Designing a minibinder against an LprI domain protein

The target is a lysozyme inhibitor LprI N-terminal domain-containing protein from Pseudoroseomonas wenyumeiae, or possibly one domain of it: MIALPVGFVALHALPVPAQAAPPAAETDAELLALCRRYMTAERRYTFLCDQEEIAQEAGQKEREARIGDLIRRAVEYQQDLLAQIVDTPARTVGGVRAKAKVCMSRVQTWATGSVMESDQPMWSLCRDLLGYDPGESAA

The starting design is a helical minibinder of 72 residues: MMTISELRARLMSGLPRDAKDRVREKEPAFEERHGDDATPEDLAAFFRTVLEDLLGPNAPEQLARVDRVVAA

The two are predicted to dock like this:
């Protein structure tokens, strides 16, 4: 029998270069990089929104408009990253958890802080997938 | 009296993230059409249109909120 690329279990052929990188990280390396870039962009988006509010409260219309342009471009960039993340399957638990973090950042809340009903199943799943994450304080 | 900038800030602050993103996507066209002449009613109609397009029949609370913010 010609073993089809069960040797595509290439997990062994690729993964352990001399630096002993974990095979899981190499297997999902592209996805993890996308998710890291997305989360970095999310922090920048939040910062810009805070700065826009400060400019608005200070009556600085030109600065407010300039920050608004930056926010719009940040949103476009995040949407592009999100599309790529959606199209990149996770093959490891680490990849699934990275996707869950991105999803958690998109969970929609009302002004009260309550999770929108349509997002509650996703929120519940993502919270469970990230349950050991020290940054998750809701539990 | 609330300025257009203050009204916009209040309308934005109560929106879910996907609605905020859609407002920012569509805002340049709104600004090009109205320029400095936008009224509170123009801005409210813009937000209502975005919410109706995005959330559809499940937007009645958000649409009612637009009306409450404008009336304040």
């Amino acid at each position: 029998m010609i073993a089809l690329p069960v040797g595509f279990v290439a997990l062994h052929a690729l993964p352990v270069p001399a630096q002993a990188a974990p095979p899981a990280a190499e297997t999902d390396a592209e996805l993890l990089a996308l998710c890291r870039r997305y989360m970095t962009a999310e922090r920048r988006y939040t910062f810009l929104c805070d700065q826009e509010e400060i400019a608005q409260e200070a009556g600085q219309k030109e600065r407010e408009a300039r920050i608004g342009d930056l926010i719009r471009r940040a949103v476009e960039y995040q949407q592009d990253l999100l599309a790529q993340i959606v199209d990149t399957p996770a093959r490891t638990v680490g990849g699934v958890r990275a996707k869950a973090k991105v999803c958690m950042s998109r969970v929609q809340t009302w002004a009260t802080g309550s999770v929108m009903e349509s997002d509650q199943p996703m929120w519940s799943l993502c919270r469970d997938l990230l349950g050991y994450d020290p940054g998750e304080s809701a539990a | 009296m609330m300025t257009i900038s203050e009204l916009r800030a209040r309308l934005m602050s109560g929106l879910p993230r996907d609605a905020k993103d859609r407002v920012r996507e569509k805002e340049p066209a709104f600004e090009e059409r109205h320029g400095d002449d936008a009224t509170p009613e123009d801005l409210a109609a813009f937000f209502r249109t975005v919410l109706e397009d995005l959330l559809g029949p499940n937007a009645p609370e958000q649409l009612a909120r637009v009306d409450r913010v404008v009336a304040a």

The site is mostly helical. The target offers acidic E42, E52 and E64, basic R72 and R106, and packing surfaces at Y45, I71 and V75, while a loop presents Q108, W110 and M116. Binder helix 1 meets target E52, Q56 and E64, helix 2 supplies most of the charge pairs, and helix 4 reaches target W110.

All structures and binding effects described here are computed predictions, however plausible, and none has been measured. Each step mutates the template, meaning the best design so far, and every mutation is in the binder.

Step 1. R8F in helix 1 and D18N in helix 2 are expected to reduce affinity greatly. In the template, R8 forms a salt bridge with target E52, while D18 pairs with target R106 and rests against Q108. The variant cannot be placed reliably, so its contacts are unknown, but neither neutral replacement can supply the lost charge.

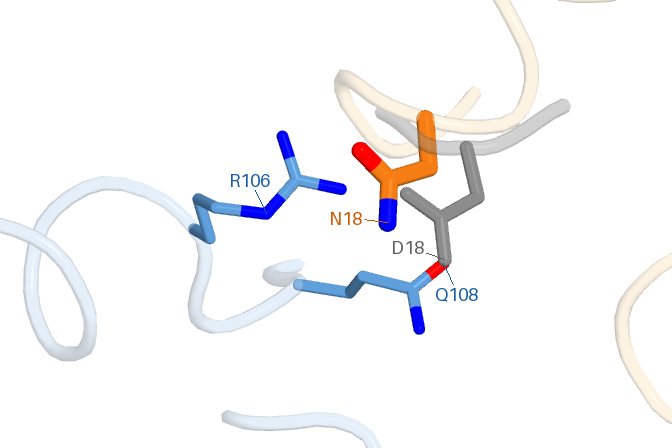
D18N near target R106 and Q108, with the old side chain gray, the new one orange and target residues blue. These views use one predicted model apiece and draw its polar contacts as dashes; the text counts only contacts that most of the models share.

Step 2. With A9E, P16E, R17Q and Q62E, predicted affinity decreases sharply. Binder A9 touches target Q56, the loop residue P16 lies against target Q108, W110 and M116, and Q62 also meets W110. Binder R17 pairs with target E42, leans on Y45 and hydrogen-bonds to Q78, despite the nearby positive charge of R106. No dependable complex emerges; losing the salt bridge and putting acids against nonpolar surfaces may both contribute.

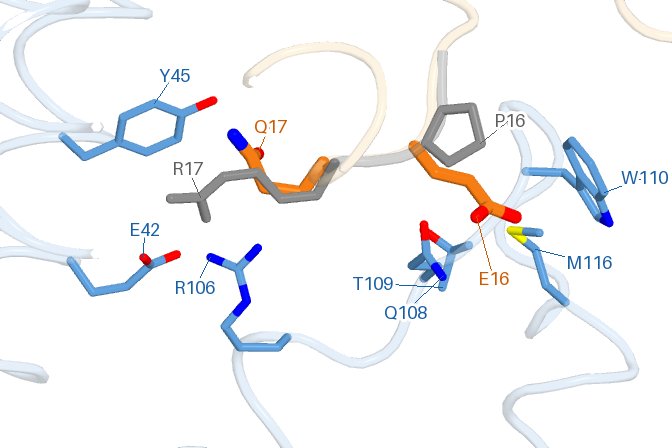
R17Q and P16E laid onto the template's pose, with target E42, Y45, Q108, W110 and M116.

Step 3. P16T and R24K are predicted to be very harmful. Proline's fit against the target loop is altered, as is R24 in helix 2, which pairs with target E52 and lies against I71. Lysine keeps the charge but has less reach and hydrogen-bonding capacity. That could matter, though the binding mode is unresolved and neither mutation is isolated.

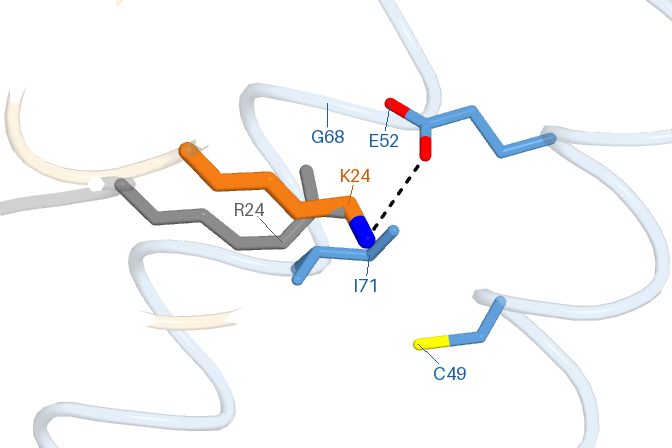
R24K among target C49, E52, G68 and I71.

Step 4. Combining P16H, R17V, D18Q and Q62M brings a large decrease in predicted affinity. Valine and glutamine cannot reproduce the salt bridges from binder R17 and D18 to target E42 and R106. This is a likely cost, although there is no trustworthy model of the new interface.

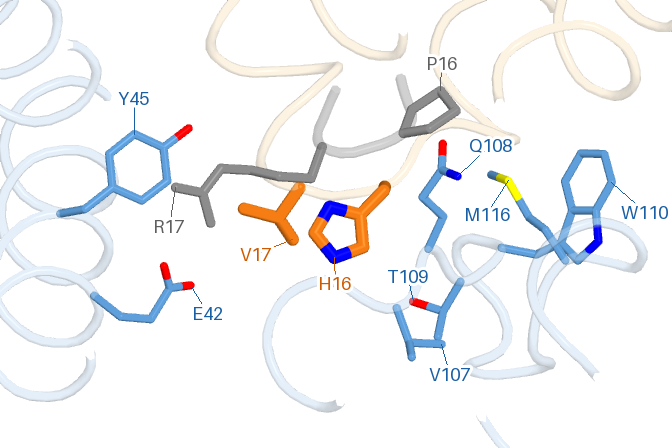
P16H and R17V beside target E42, Y45, Q108, W110 and M116.

Step 5. S5P and R8Y, both in helix 1, are expected to reduce affinity severely. Binder S5 hydrogen-bonds to target E64, whereas proline has no donor and can distort a helix. Tyrosine, like phenylalanine earlier, offers no positive charge to target E52. Where the variant would sit is uncertain.

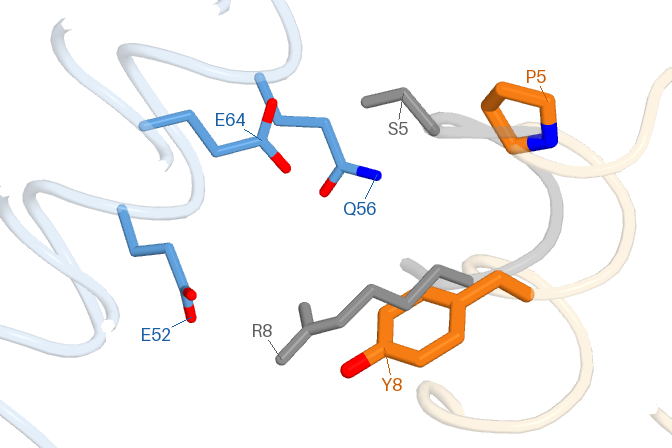
S5P and R8Y with target E52, Q56 and E64.

Step 6. After R17N and K20R in helix 2, predicted affinity decreases steeply. Binder K20 only grazes target Y45, while R17 engages E42, Y45 and Q78. The new contacts cannot be assigned, but short, neutral asparagine seems a poor substitute for that arginine.

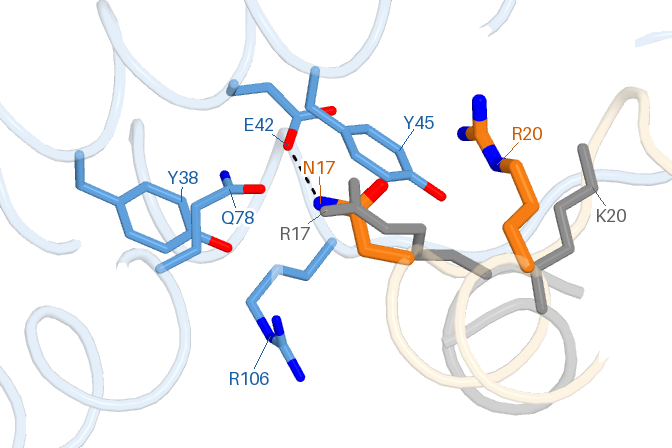
R17N and K20R near target Y38, E42, Y45, Q78 and R106.

Step 7. E6Q in helix 1 and G14R in the following loop are predicted to be strongly harmful. The original residues merely brush target Q56 and A111, respectively, and the variant has no clear placement, so contacts do not explain the result. The binder loop may need a small residue at 14.

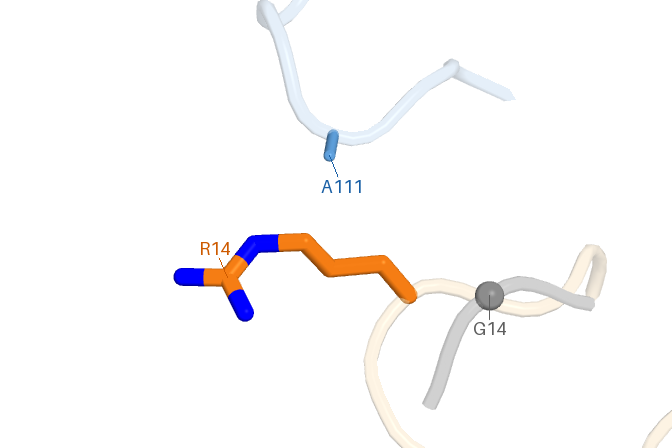
G14R beside target A111.

Step 8. R17Y with D21S is expected to reduce affinity substantially. In helix 2, D21 sits against target V75, hydrogen-bonds to Q79 and pairs with R106. Serine is shorter and uncharged, and tyrosine at 17 gives up the salt bridge to target E42. Either loss could explain why no convincing complex appears.

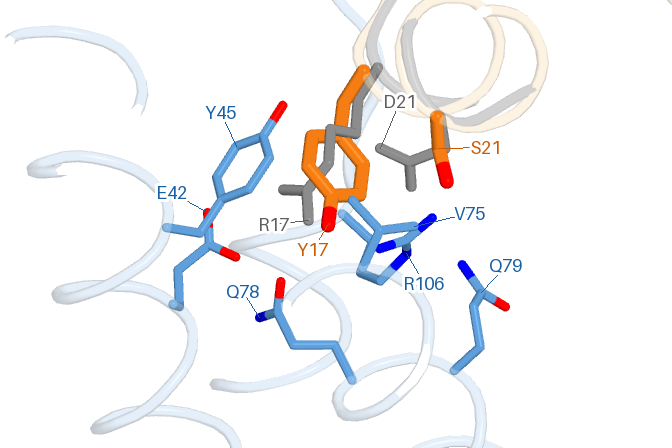
R17Y and D21S laid onto the template's pose, with target E42, Y45, V75, Q79 and R106.

Step 9. R8N and P28E produce a large drop in predicted affinity. Binder P28, in helix 2, rests against target R72, so glutamate might seem a natural partner. No reliable structure supports that pairing, however, and position 8 again loses the charge that complements target E52.

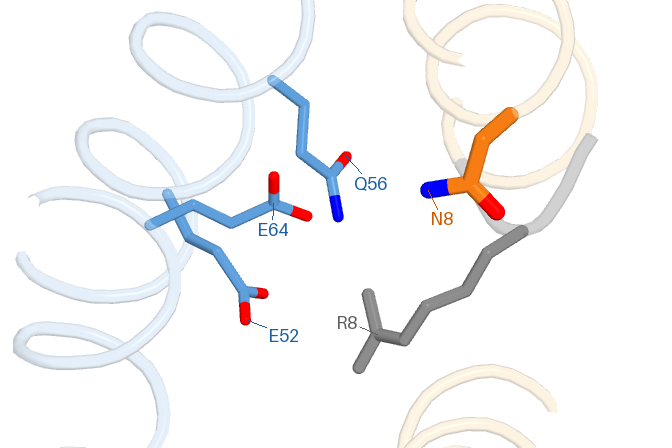
R8N with target E52, Q56 and E64.

Step 10. Together, R10T, P16I, K20R and Q62L are predicted to be very harmful. Binder R10 and K20 have little contact with the target, whereas P16 and Q62 both meet its W110. Isoleucine and leucine could suit an aromatic surface, but their shapes may not fit here; the complex is too uncertain to tell.

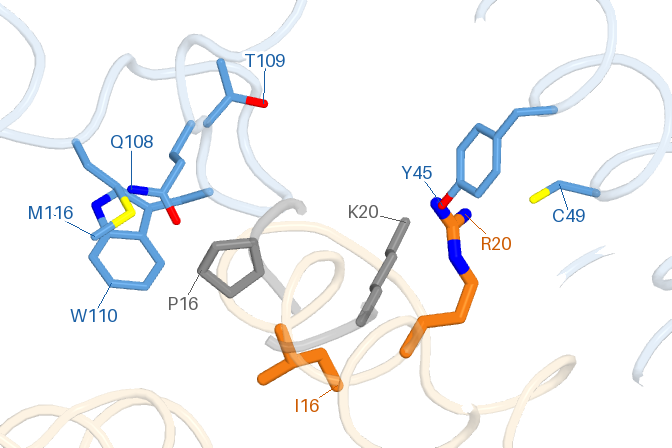
P16I and K20R laid onto the template's pose, with target Y45, Q108, W110 and M116.

Step 11. With S5F and Q62L, predicted affinity decreases greatly. Bulky phenylalanine cannot make serine's hydrogen bond to target E64, and leucine removes the amide beside target W110. The variant's orientation is unresolved and either change may be responsible. The starting design remains the template.

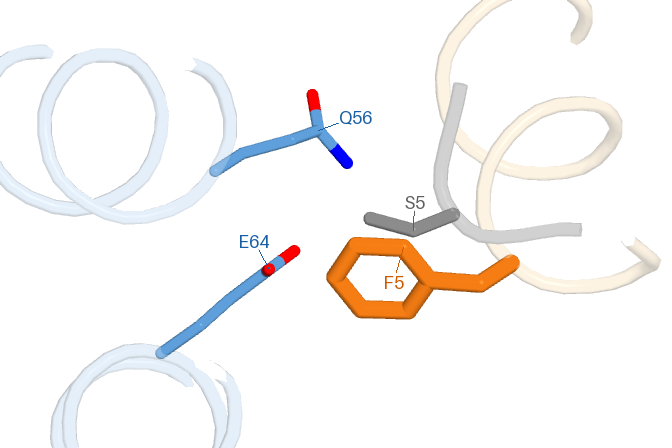
S5F near target Q56 and E64.

Step 12. D18E, K26G, N58D and Q62M are expected to reduce affinity sharply. Binder K26 and N58 have no lasting target contact, and the variant yields no dependable interface. A longer acid at 18 may misalign the pairing with target R106, and glycine may loosen helix 2.

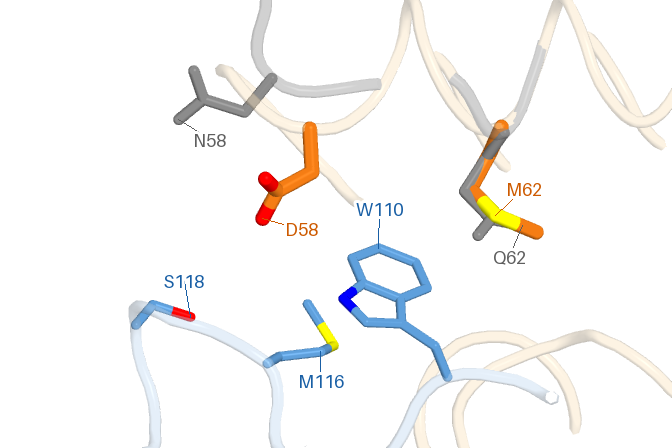
N58D and Q62M laid onto the template's pose, with target W110, M116 and S118.

Step 13. P16G, H34Y, L55K and N58D are expected to enhance affinity greatly. Glycine gives up proline's packing and only skims target Q108 and M116. In helix 4, D58 now lies against target M116 and hydrogen-bonds to the side chain and backbone of S118. Binder P57 also meets target S118, and binder E61 and R65 settle against target W110. Positions 34 and 55 stay out of steady contact.

Removing proline may let helix 4 approach the target loop. No single mutation can take the credit, though, and N58D was also present in step 12. This variant becomes the template.

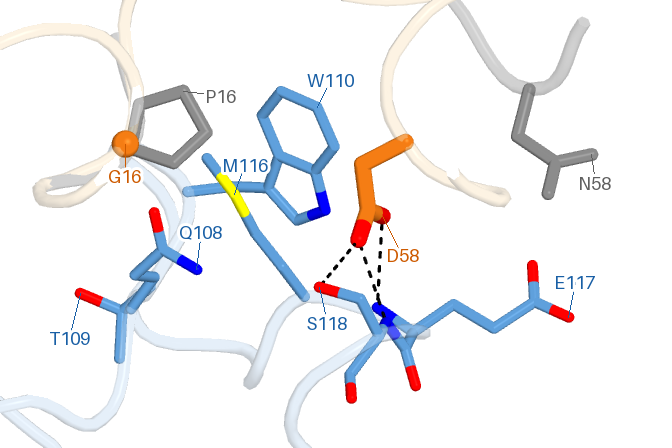
P16G and N58D with target Q108, W110, M116, E117 and S118.

Step 14. The loop mutations L15H and G16M are predicted to be highly harmful. Both template residues touch target M116 lightly, and G16 also skims Q108. The variant cannot be positioned with confidence. Bulk at 16 may obstruct the approach to the target loop, which fits the earlier variants carrying glutamate, threonine, histidine or isoleucine there.

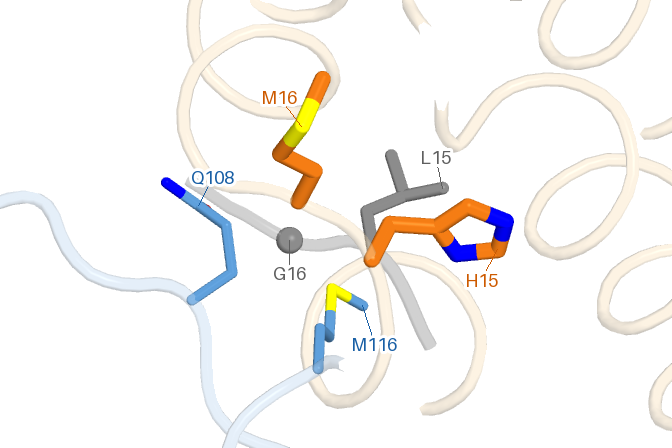
G16M and L15H beside target Q108 and M116.

Step 15. With K20N in helix 2 and E61D in helix 4, predicted affinity increases. Asparagine loses lysine's faint contact with target Y45. The shorter acid at 61 still rests against target W110, while binder R65 no longer does. These contact changes do not account for the gain. Both mutations are carried forward in the new template.

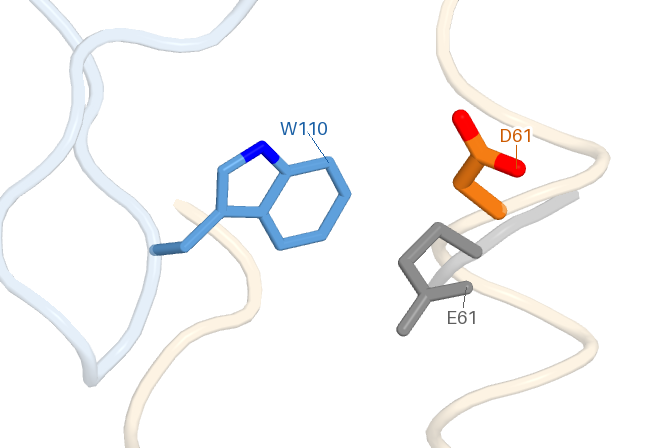
E61D beside target W110.

Step 16. D21W and R24M in helix 2 are expected to reduce affinity severely. The binder adopts a different pose. W21 spreads over target Y45, V75, Q78, Q79 and R106, with a backbone hydrogen bond to Y45, and M24 meets target R72 and V75 in place of I71. The salt bridges to target R106 and E52 and the hydrogen bond to Q79 are gone. Broader packing apparently cannot replace these polar contacts.

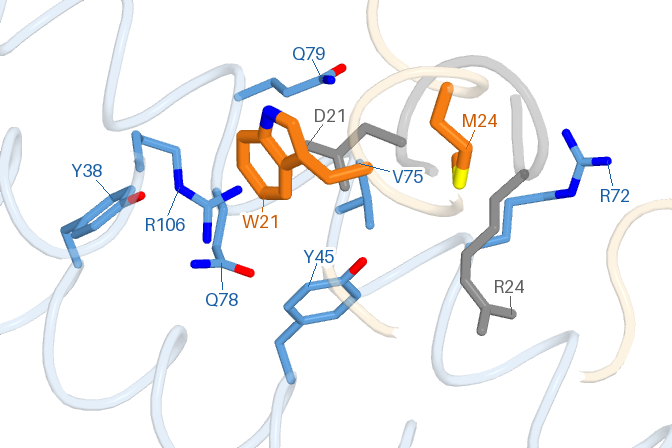
D21W and R24M among target Y45, R72, V75, Q78, Q79 and R106.

Step 17. G14A in the loop and D53E in helix 3 are predicted to be harmless, with essentially no change in affinity. Glycine lightly touches target T109, W110, A111 and M116, whereas alanine brushes only W110. Position 53 has no steady target contact either way. Binder R17 gains a hydrogen bond to target Y45 and binder R65 returns to target W110, without net benefit. The template is kept.

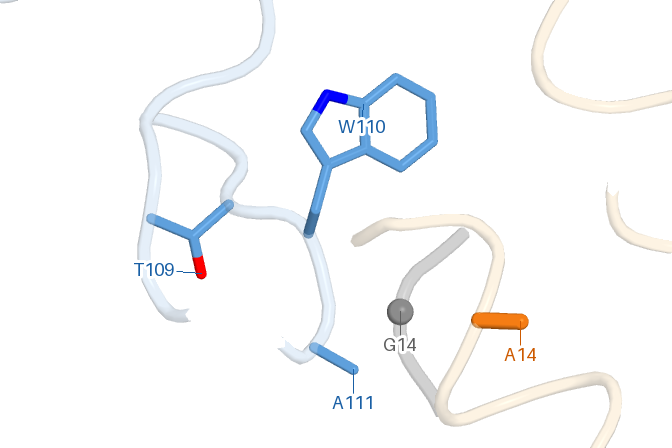
G14A near target T109, W110 and A111.

Step 18. After E6D in helix 1 and A19Q in helix 2, predicted affinity decreases steeply. Position 6 still grazes target Q56, and position 19 loses its slight contact with target Q108. Larger changes occur elsewhere: binder A9 leaves target Q56, and D18 loses its packing and backbone hydrogen bond to target Q108. Binder D58 gains a hydrogen bond to the backbone of target S118 but comes near the like charge of E117. A subtle shift across the interface may be responsible, and neither mutation is kept.

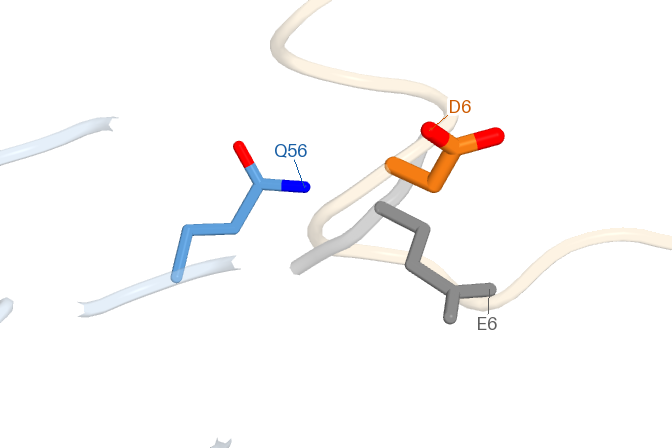
E6D beside target Q56.

The best design is the template from step 15, which carries P16G, K20N, H34Y, L55K, N58D and E61D and has much higher predicted affinity than the start: MMTISELRARLMSGLGRDANDRVREKEPAFEERYGDDATPEDLAAFFRTVLEDLKGPDAPDQLARVDRVVAA

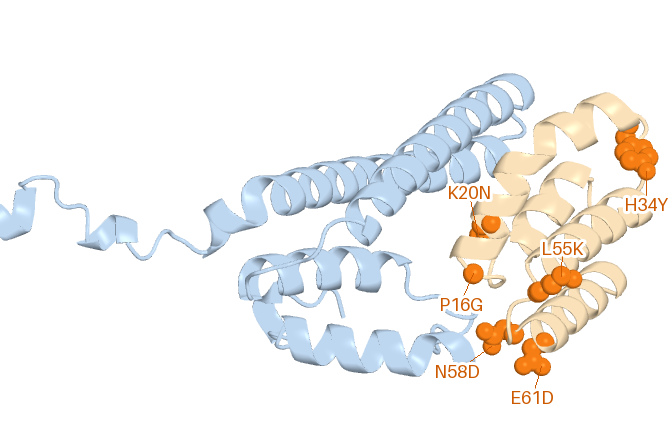
The final complex, with the target pale blue, the binder pale orange and side chains that differ from the start as orange spheres.

For this target, the predictions favor a binder with well-placed complementary charges. They favor arginine at 8 and 24 for target E52, arginine at 17 for target E42, Y45 and Q78, and aspartate at 18 and 21 for target R106. Compact S5, A9 and P28 complete this surface against target E64, Q56 and R72, respectively.

At the target loop, the predictions favor glycine at binder position 16 together with close contact from helix 4 and the residue before it. Binder P57 meets target S118, D58 hydrogen-bonds to S118 and lies against W110 and M116, and binder D61 and Q62 rest on W110.

The predictions argue against neutralizing the salt bridges, trading them for hydrophobic bulk, or putting large side chains at binder positions 14 and 16. Even marginal positions such as 6 and 19 call for care. Because every step combines mutations, these preferences are firmer for groups of residues than for any one position.